# Fitting an antibody to the adenovirus E1B small T-antigen

A leucine on one helix of the E1B small T-antigen of human mastadenovirus E lies against three heavy-chain side chains of our starting antibody Fv. Every complex described here is a computer model, and every outcome is a prediction drawn from such models, not a measurement.

Target: MEIWTVLEDFHKTRQLLENASNGVSHLWRFCFGGDLAKLVYRAKQDYREQFEDILRECPSLFDALNLGHQSHFNQRISRALDFTTPGRTTAAVAFFAFIFDKWSQETHFSRDYQLDFLAVALWRTWKCQRLNAIPATCRYSR

Starting Fv: VH: EVQLQQSGAELVRPGASVKLSCTASGFTLSKYIMHWVKQRPEQGLEWIGRILASKGLIRYAPKFQDKATITADTSSNTAYLQLSSLTSEDTAVYYCTRTDSDNPTILLYWGQGTTLTVSS VL: DIQMTQTTSSLSASLGDRVTISCRASQDIFKFVNWYQQKPDGTVKLLIYYASRLQSGVPSRFSGSGSGTDYSLTISNLEQEDIATYFCQQYFGVSITFGGGTKVEIK

Binder residues carry H: for the heavy chain or L: for the light chain, numbered sequentially along each. Target residues, such as that leucine, Leu67, have no prefix. Each candidate is made from, and compared with, the best design so far, called the parent.

## 1. H:N103W/L:R53N

H:Asn103 in CDR-H3 rests against Tyr113, and L:Arg53 in CDR-L2 forms a salt bridge with Asp112. What happens with tryptophan and asparagine in their places?

Result: The candidate ranks far worse, with no reliable pose. Added bulk or the missing positive charge could be responsible.

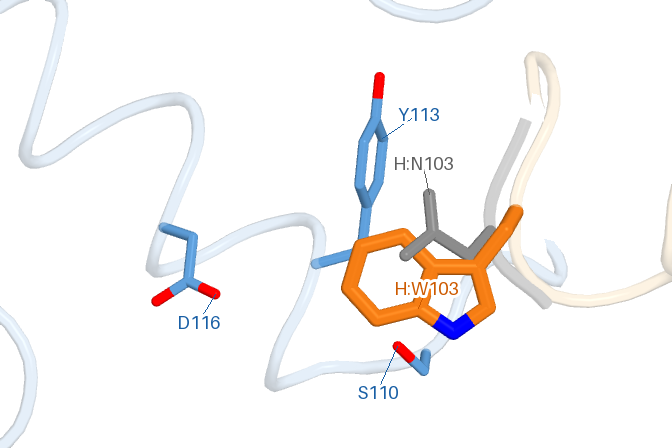
H:N103W near Ser110, Tyr113 and Asp116, with the old side chain gray, the new one orange and target residues blue. Only one of the repeated predictions is pictured each time, with dashes for its possible hydrogen bonds; some don't hold up in repeat predictions, and the text doesn't count them.

## 2. H:L57F/H:P104T

H:Leu57 in CDR-H2 touches Asp63 and Leu67, while H:Pro104 in CDR-H3 meets Phe109 and Tyr113. How do phenylalanine and threonine compare?

Result: This pair ranks far worse and cannot be placed with confidence. Proline may hold its loop against the aromatic rings, but neither mutation is tested alone.

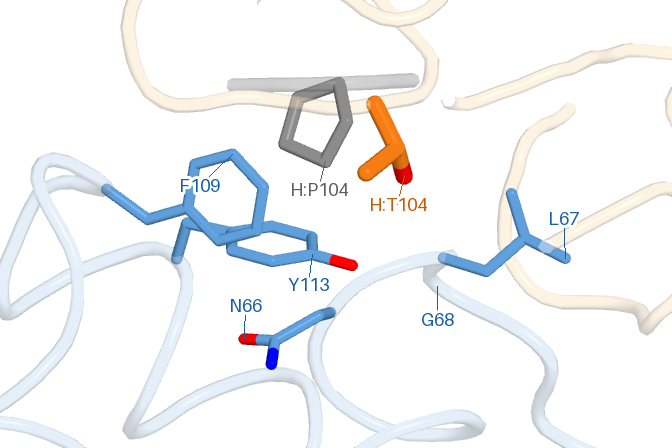
H:P104T laid onto the parent's pose, near Leu67, Phe109 and Tyr113.

## 3. H:R50H

H:Arg50 in CDR-H2 lies against Leu67 and hydrogen-bonds to its backbone. What does a shorter, mostly neutral histidine do?

Result: It ranks better and becomes the parent. H:His50 keeps the packing without the hydrogen bond, and L:Phe32 loses touch with Phe10. These losses do not explain the gain.

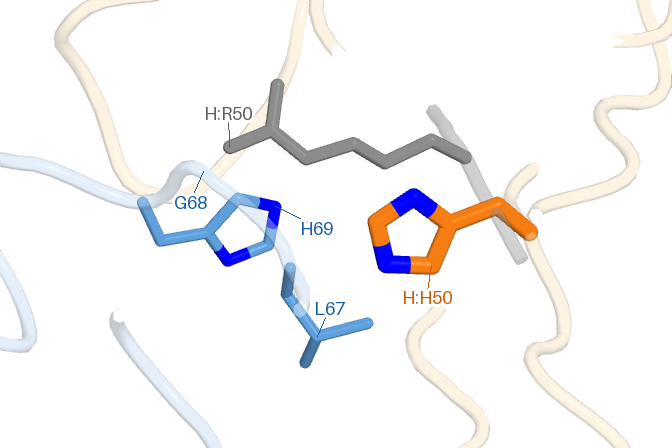
H:R50H beside Leu67, Gly68 and His69.

## 4. H:Y32H/H:I33F

In CDR-H1, H:Tyr32 has no lasting target contact, and H:Ile33 presses on Leu67. How do histidine and phenylalanine fare?

Result: They rank far worse, leaving the pose uncertain. A ring at H:33 may crowd Leu67, though the neighboring mutation could also matter.

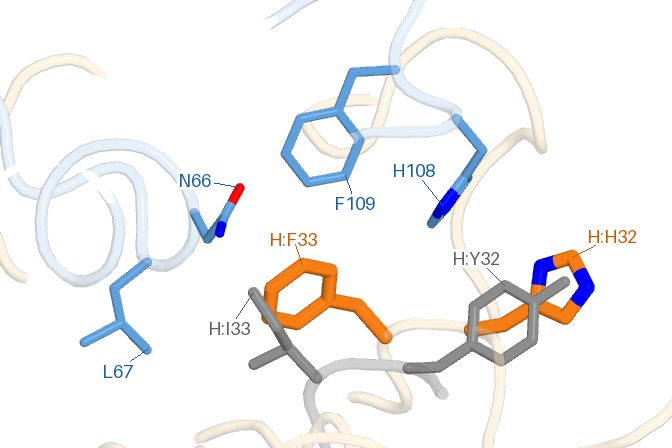
H:Y32H/H:I33F with Asn66, Leu67, His108 and Phe109.

## 5. H:N103M/L:G93S

H:Asn103 touches Tyr113, while L:Gly93 in CDR-L3 makes no consistent contact. What if they become methionine and serine?

Result: The ranking is far worse, and no dependable pose emerges. Either loop could be disturbed, since asparagine and glycine both allow unusual backbone turns.

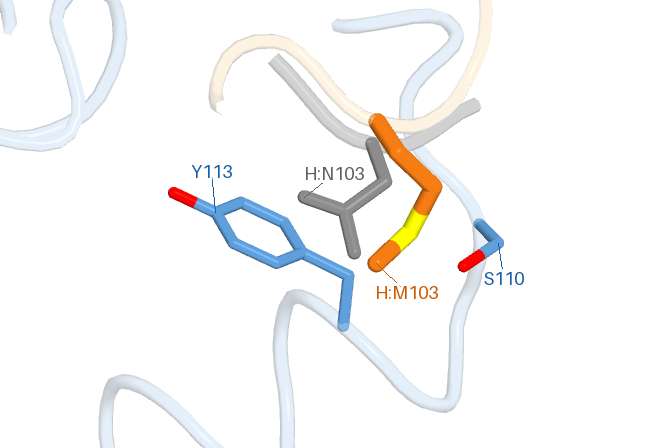
H:N103M near Ser110 and Tyr113.

## 6. H:L52F/L:F30Y

H:Leu52 in CDR-H2 grazes Asn66 and Leu67, and L:Phe30 in CDR-L1 leans on Trp123. What comes of giving the first a ring and the second a hydroxyl?

Result: The candidate ranks about the same, so the parent stays. H:Phe52 meets Leu67, while L:Tyr30 contacts Val120, Trp123 and Arg124, hydrogen-bonding to the last. Extra contacts need not improve predicted binding.

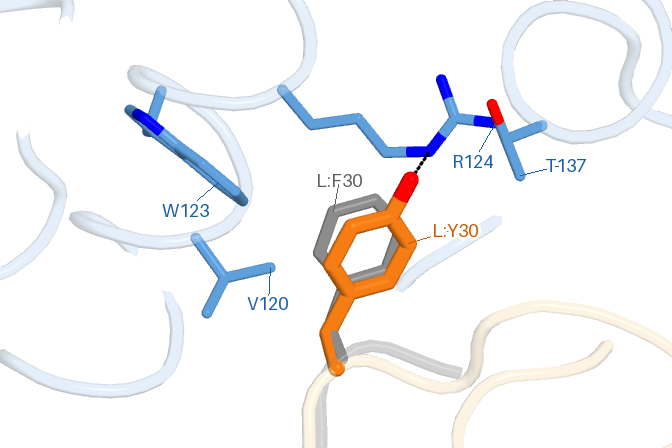
L:F30Y among Val120, Trp123 and Arg124.

## 7. H:D102S/L:Y50N

H:Asp102 in CDR-H3 shares a backbone-to-backbone hydrogen bond with Ser110, and L:Tyr50 in CDR-L2 brushes Asp116. How do the smaller serine and asparagine perform?

Result: Together they rank better, and both are carried forward. The backbone bond survives, L:Asn50 makes no regular contact, and L:Phe32 regains Phe10. Shedding a negative charge may suit a site containing Asp112 and Asp116, but the credit cannot be divided.

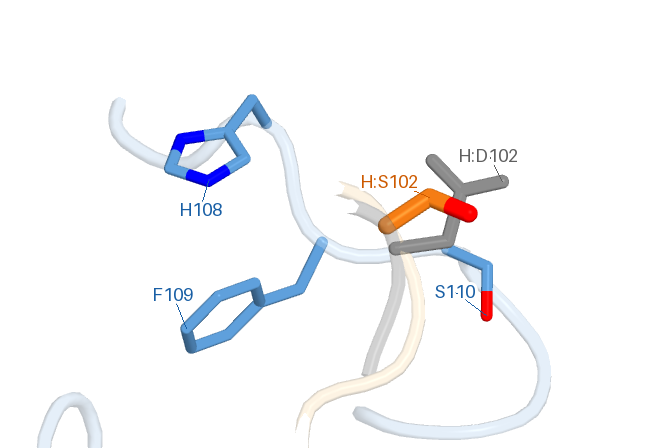
H:D102S beside His108, Phe109 and Ser110.

## 8. H:I106L/L:F32N

H:Ile106 in CDR-H3 has no stable contact, whereas L:Phe32 in CDR-L1 touches Phe10, Asp116 and Val120. What follows from leucine and asparagine here?

Result: This candidate ranks far worse. The pose shifts and L:Phe92 packs against Arg124, but neither new residue engages the target. Losing the ring's packing probably hurts in this setting.

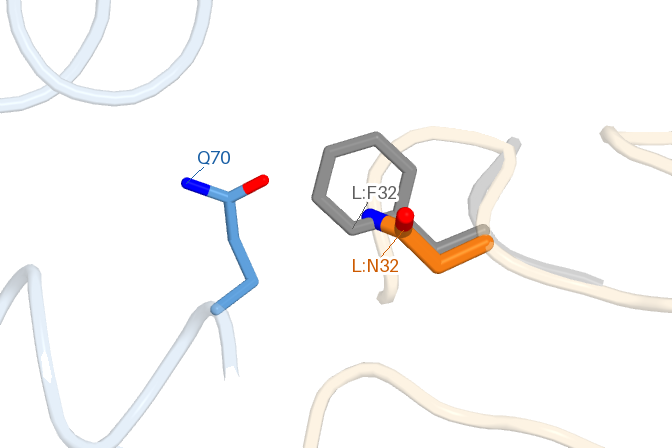
L:F32N near Gln70, with the parent laid onto the new pose.

## 9. L:K31P/L:I96W

Neither L:Lys31 in CDR-L1 nor L:Ile96 in CDR-L3 keeps contact with the target. What do proline and tryptophan change?

Result: The ranking is essentially level, and the parent is kept. In a shifted pose, L:Pro31 reaches Val120, H:Asn103 meets Tyr113, and L:Asp28 forms a salt bridge with Arg124. These gains may be offset as H:His50 leaves Leu67 and L:Phe32 leaves Phe10 and Asp116.

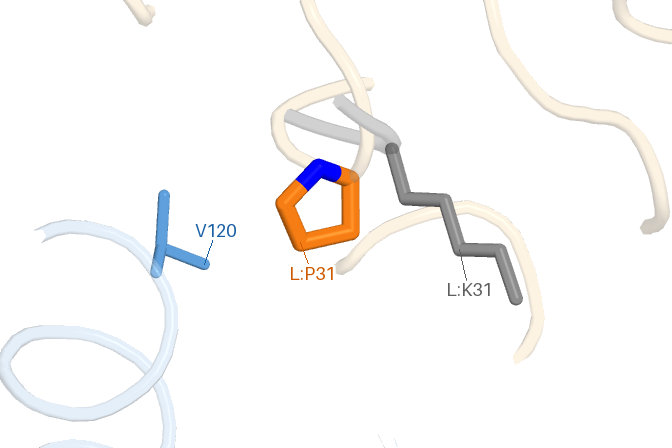
L:K31P by Val120, with the parent laid onto the new pose.

## 10. H:R59D/L:F32N

H:Arg59 in CDR-H2 lies against His69, and L:Phe32 spans Phe10, Asp116 and Val120. What happens when the first reverses its charge and the second becomes asparagine?

Result: The pair ranks worse. H:Asp59 keeps the His69 contact and adds a hydrogen bond, which apparently cannot make up for L:Asn32 losing touch with the target.

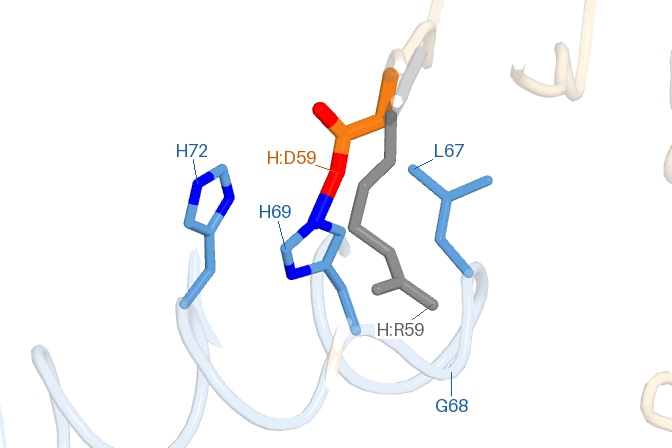
H:R59D with Leu67, His69 and His72.

## 11. L:I96W

L:Ile96 makes no persistent target contact. How does tryptophan do on its own?

Result: It ranks worse. L:Trp96 also stays off the target, yet the pose moves: L:Phe32 loses Phe10, while L:Phe92 packs against Arg124 and L:Val94 against His69. The bulk probably acts indirectly, and L:K31P may have offset its cost in candidate 9.

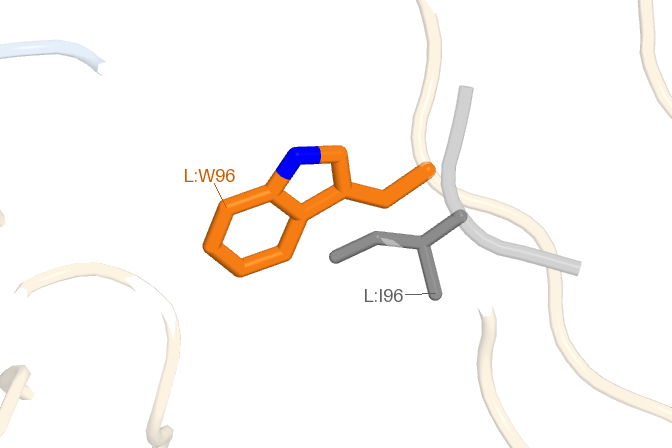
L:I96W, with no target residue close enough to draw.

## 12. L:F32N

L:Phe32 covers Phe10, Asp116 and Val120. What does a small polar amide do here as the only mutation?

Result: The design ranks far worse. L:Asn32 holds no contact, the pose shifts, and L:Val94 loses Ser71. Nothing appears to replace the ring on this largely hydrophobic patch. The milder drop in candidate 10 suggests that H:R59D helped there.

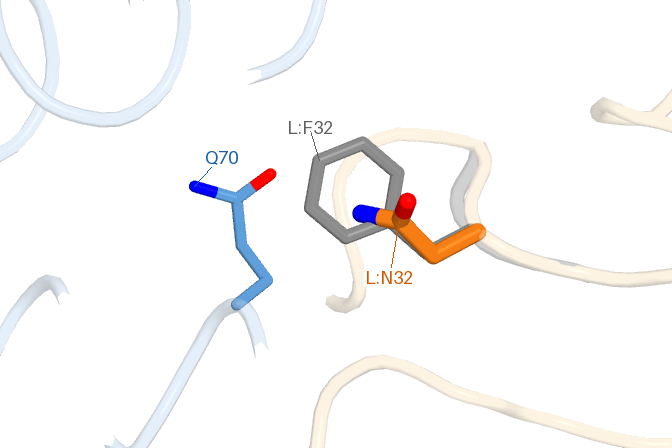
L:F32N and Gln70, with the parent overlaid on the new pose.

## 13. H:L52W

H:Leu52 touches Asn66 in the current parent. How does the much larger tryptophan compare?

Result: Tryptophan ranks worse, although it adds Phe109 to the Asn66 contact and H:Asn103 gains Tyr113. The pose shifts, suggesting that an indole is too large where phenylalanine seemed tolerable.

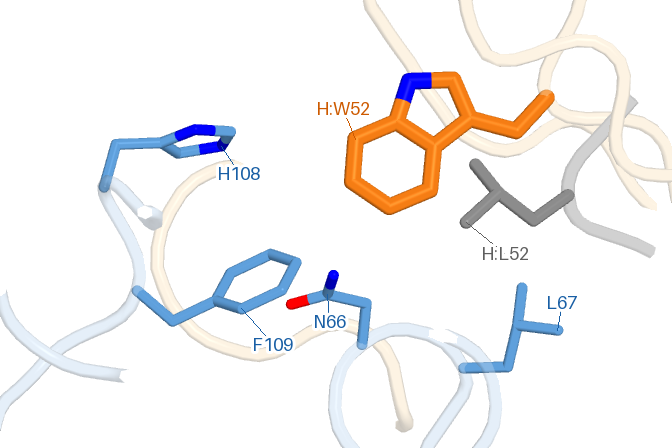
H:L52W near Asn66, Leu67, His108 and Phe109.

## 14. H:S102I/H:P104F

H:Ser102 bonds to the Ser110 backbone, and H:Pro104 sits against Phe109 and Tyr113. What do two larger hydrophobic residues bring?

Result: They rank far worse, without a trustworthy pose. As in candidate 2, losing proline may reshape the loop, but a second mutation again clouds the cause.

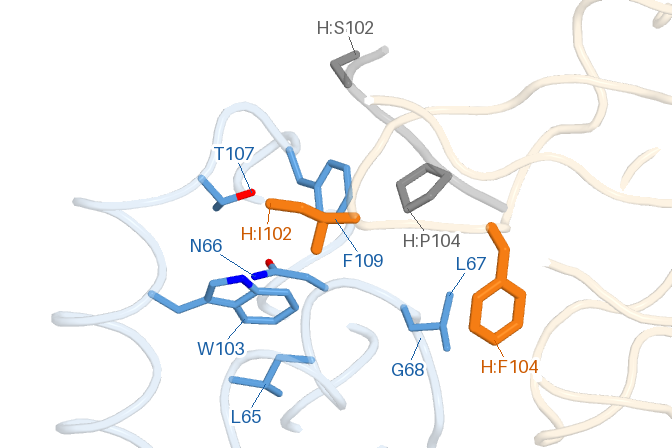
H:S102I/H:P104F laid onto the parent's pose, near the target's Asn66, Leu67, Trp103 and Phe109.

## 15. L:K31P/L:F32N

L:Lys31 has no regular contact, while L:Phe32 touches Phe10, Asp116 and Val120. What happens with proline and asparagine side by side?

Result: The candidate ranks far better and becomes the parent. L:Pro31 settles on Val120, and L:Asn32 only skims Gln70 and Val120. In the shifted pose, H:His50 hydrogen-bonds to His69, H:Leu52 meets Leu67 and H:Asn103 meets Tyr113, while L:Phe92 and L:Val94 stop packing against Val120 and Ser71, respectively.

Since L:F32N alone ranks far worse, adding proline makes the difference. It may take over the hydrophobic role at Val120 and stiffen the loop, while the smaller neighbor lets the Fv reseat.

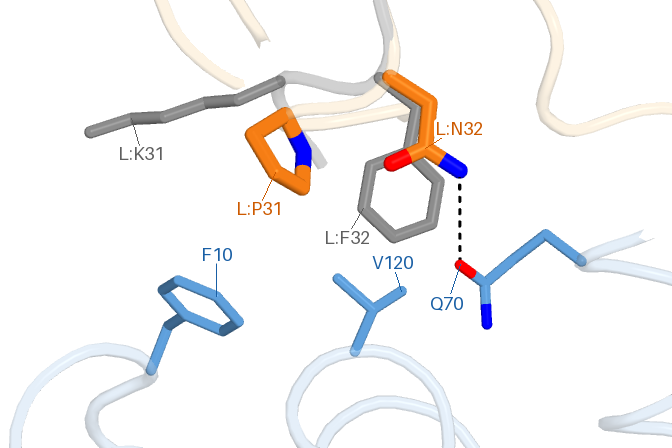
L:K31P/L:F32N near Phe10, Gln70 and Val120, with the previous parent laid onto the new pose.

## 16. L:F30D

L:Phe30 now lies against Phe10 and Trp123 and has a backbone hydrogen bond with Arg124. How does aspartate fare?

Result: It ranks far worse. The Trp123 contact and backbone bond remain, but Phe10 is lost. Elsewhere, H:His50 gains packing with His69, H:Pro104 leaves Leu67, and the L:Arg53 bridge to Asp112 breaks. A carboxylate is probably costly to bury against aromatic rings.

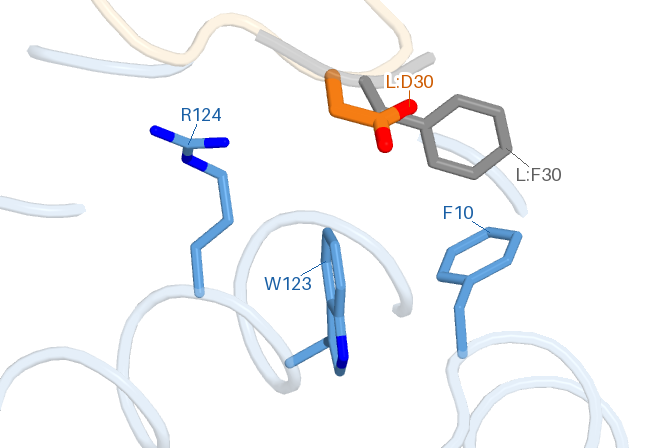
L:F30D among Phe10, Trp123 and Arg124.

## 17. H:N103D/H:T105P

In CDR-H3, H:Asn103 rests on Tyr113, and H:Thr105 lightly touches Gly68 and Tyr113. What do aspartate and proline do?

Result: The pair ranks far worse, even though both contact Tyr113 and H:Asp103 hydrogen-bonds to Ser110. Again H:Pro104 loses Leu67 and L:Arg53 loses its Asp112 bridge. Added negative charge or a constrained backbone could be the cause.

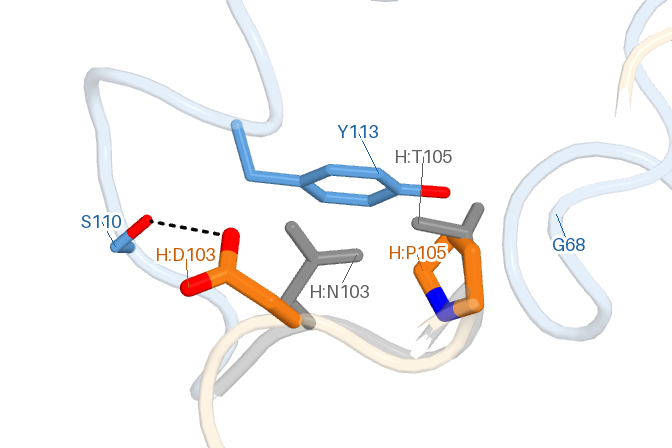
H:N103D/H:T105P with Gly68, Ser110 and Tyr113.

## What this target wants

The best design is candidate 15, carrying H:R50H/H:D102S/L:K31P/L:F32N/L:Y50N. It ranks far better than the start, and its interface is predicted with confidence.

Final Fv: VH: EVQLQQSGAELVRPGASVKLSCTASGFTLSKYIMHWVKQRPEQGLEWIGHILASKGLIRYAPKFQDKATITADTSSNTAYLQLSSLTSEDTAVYYCTRTDSSNPTILLYWGQGTTLTVSS VL: DIQMTQTTSSLSASLGDRVTISCRASQDIFPNVNWYQQKPDGTVKLLIYNASRLQSGVPSRFSGSGSGTDYSLTISNLEQEDIATYFCQQYFGVSITFGGGTKVEIK

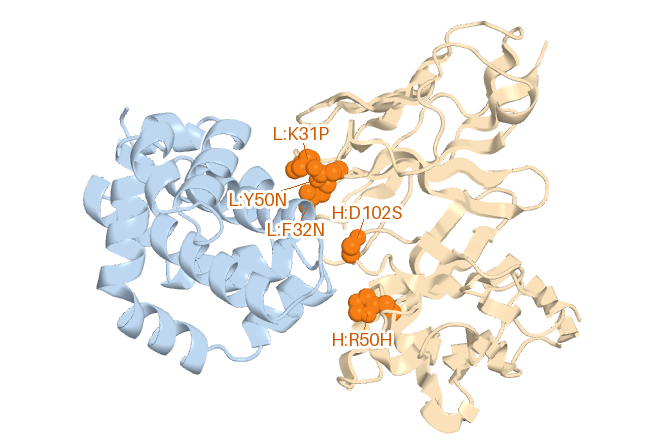
The final complex, with the target pale blue, the binder pale orange and side chains that differ from the start as orange spheres.

Around Leu67, the predictions favor moderately sized side chains: H:Ile33, H:Leu52, H:Leu57 and H:His50, which also bonds to His69. In CDR-H3 they favor compact, uncharged residues, with H:Ser102 pairing with the Ser110 backbone, H:Asn103 on Tyr113, and H:Pro104 against Leu67, Phe109 and Tyr113.

On the light chain, they favor an aromatic ring at L:30 for Phe10 and Trp123, and L:Pro31 on Val120 together with L:Asn32. L:Phe92 lies against Gln70, Ser71, Arg124 and Tyr140. Polar partners complete the modeled interface: L:Asp28 pairs with Arg124 and Lys127, L:Asn50 bonds to Asp116, and L:Arg53 bridges Asp112 and Asp116 despite the nearby Arg14.

The predictions argue against aspartate at L:30, tryptophan at H:52 or L:96, and L:F32N without L:K31P. They also discourage replacing H:Asn103 or H:Pro104, although that evidence comes only from paired mutations.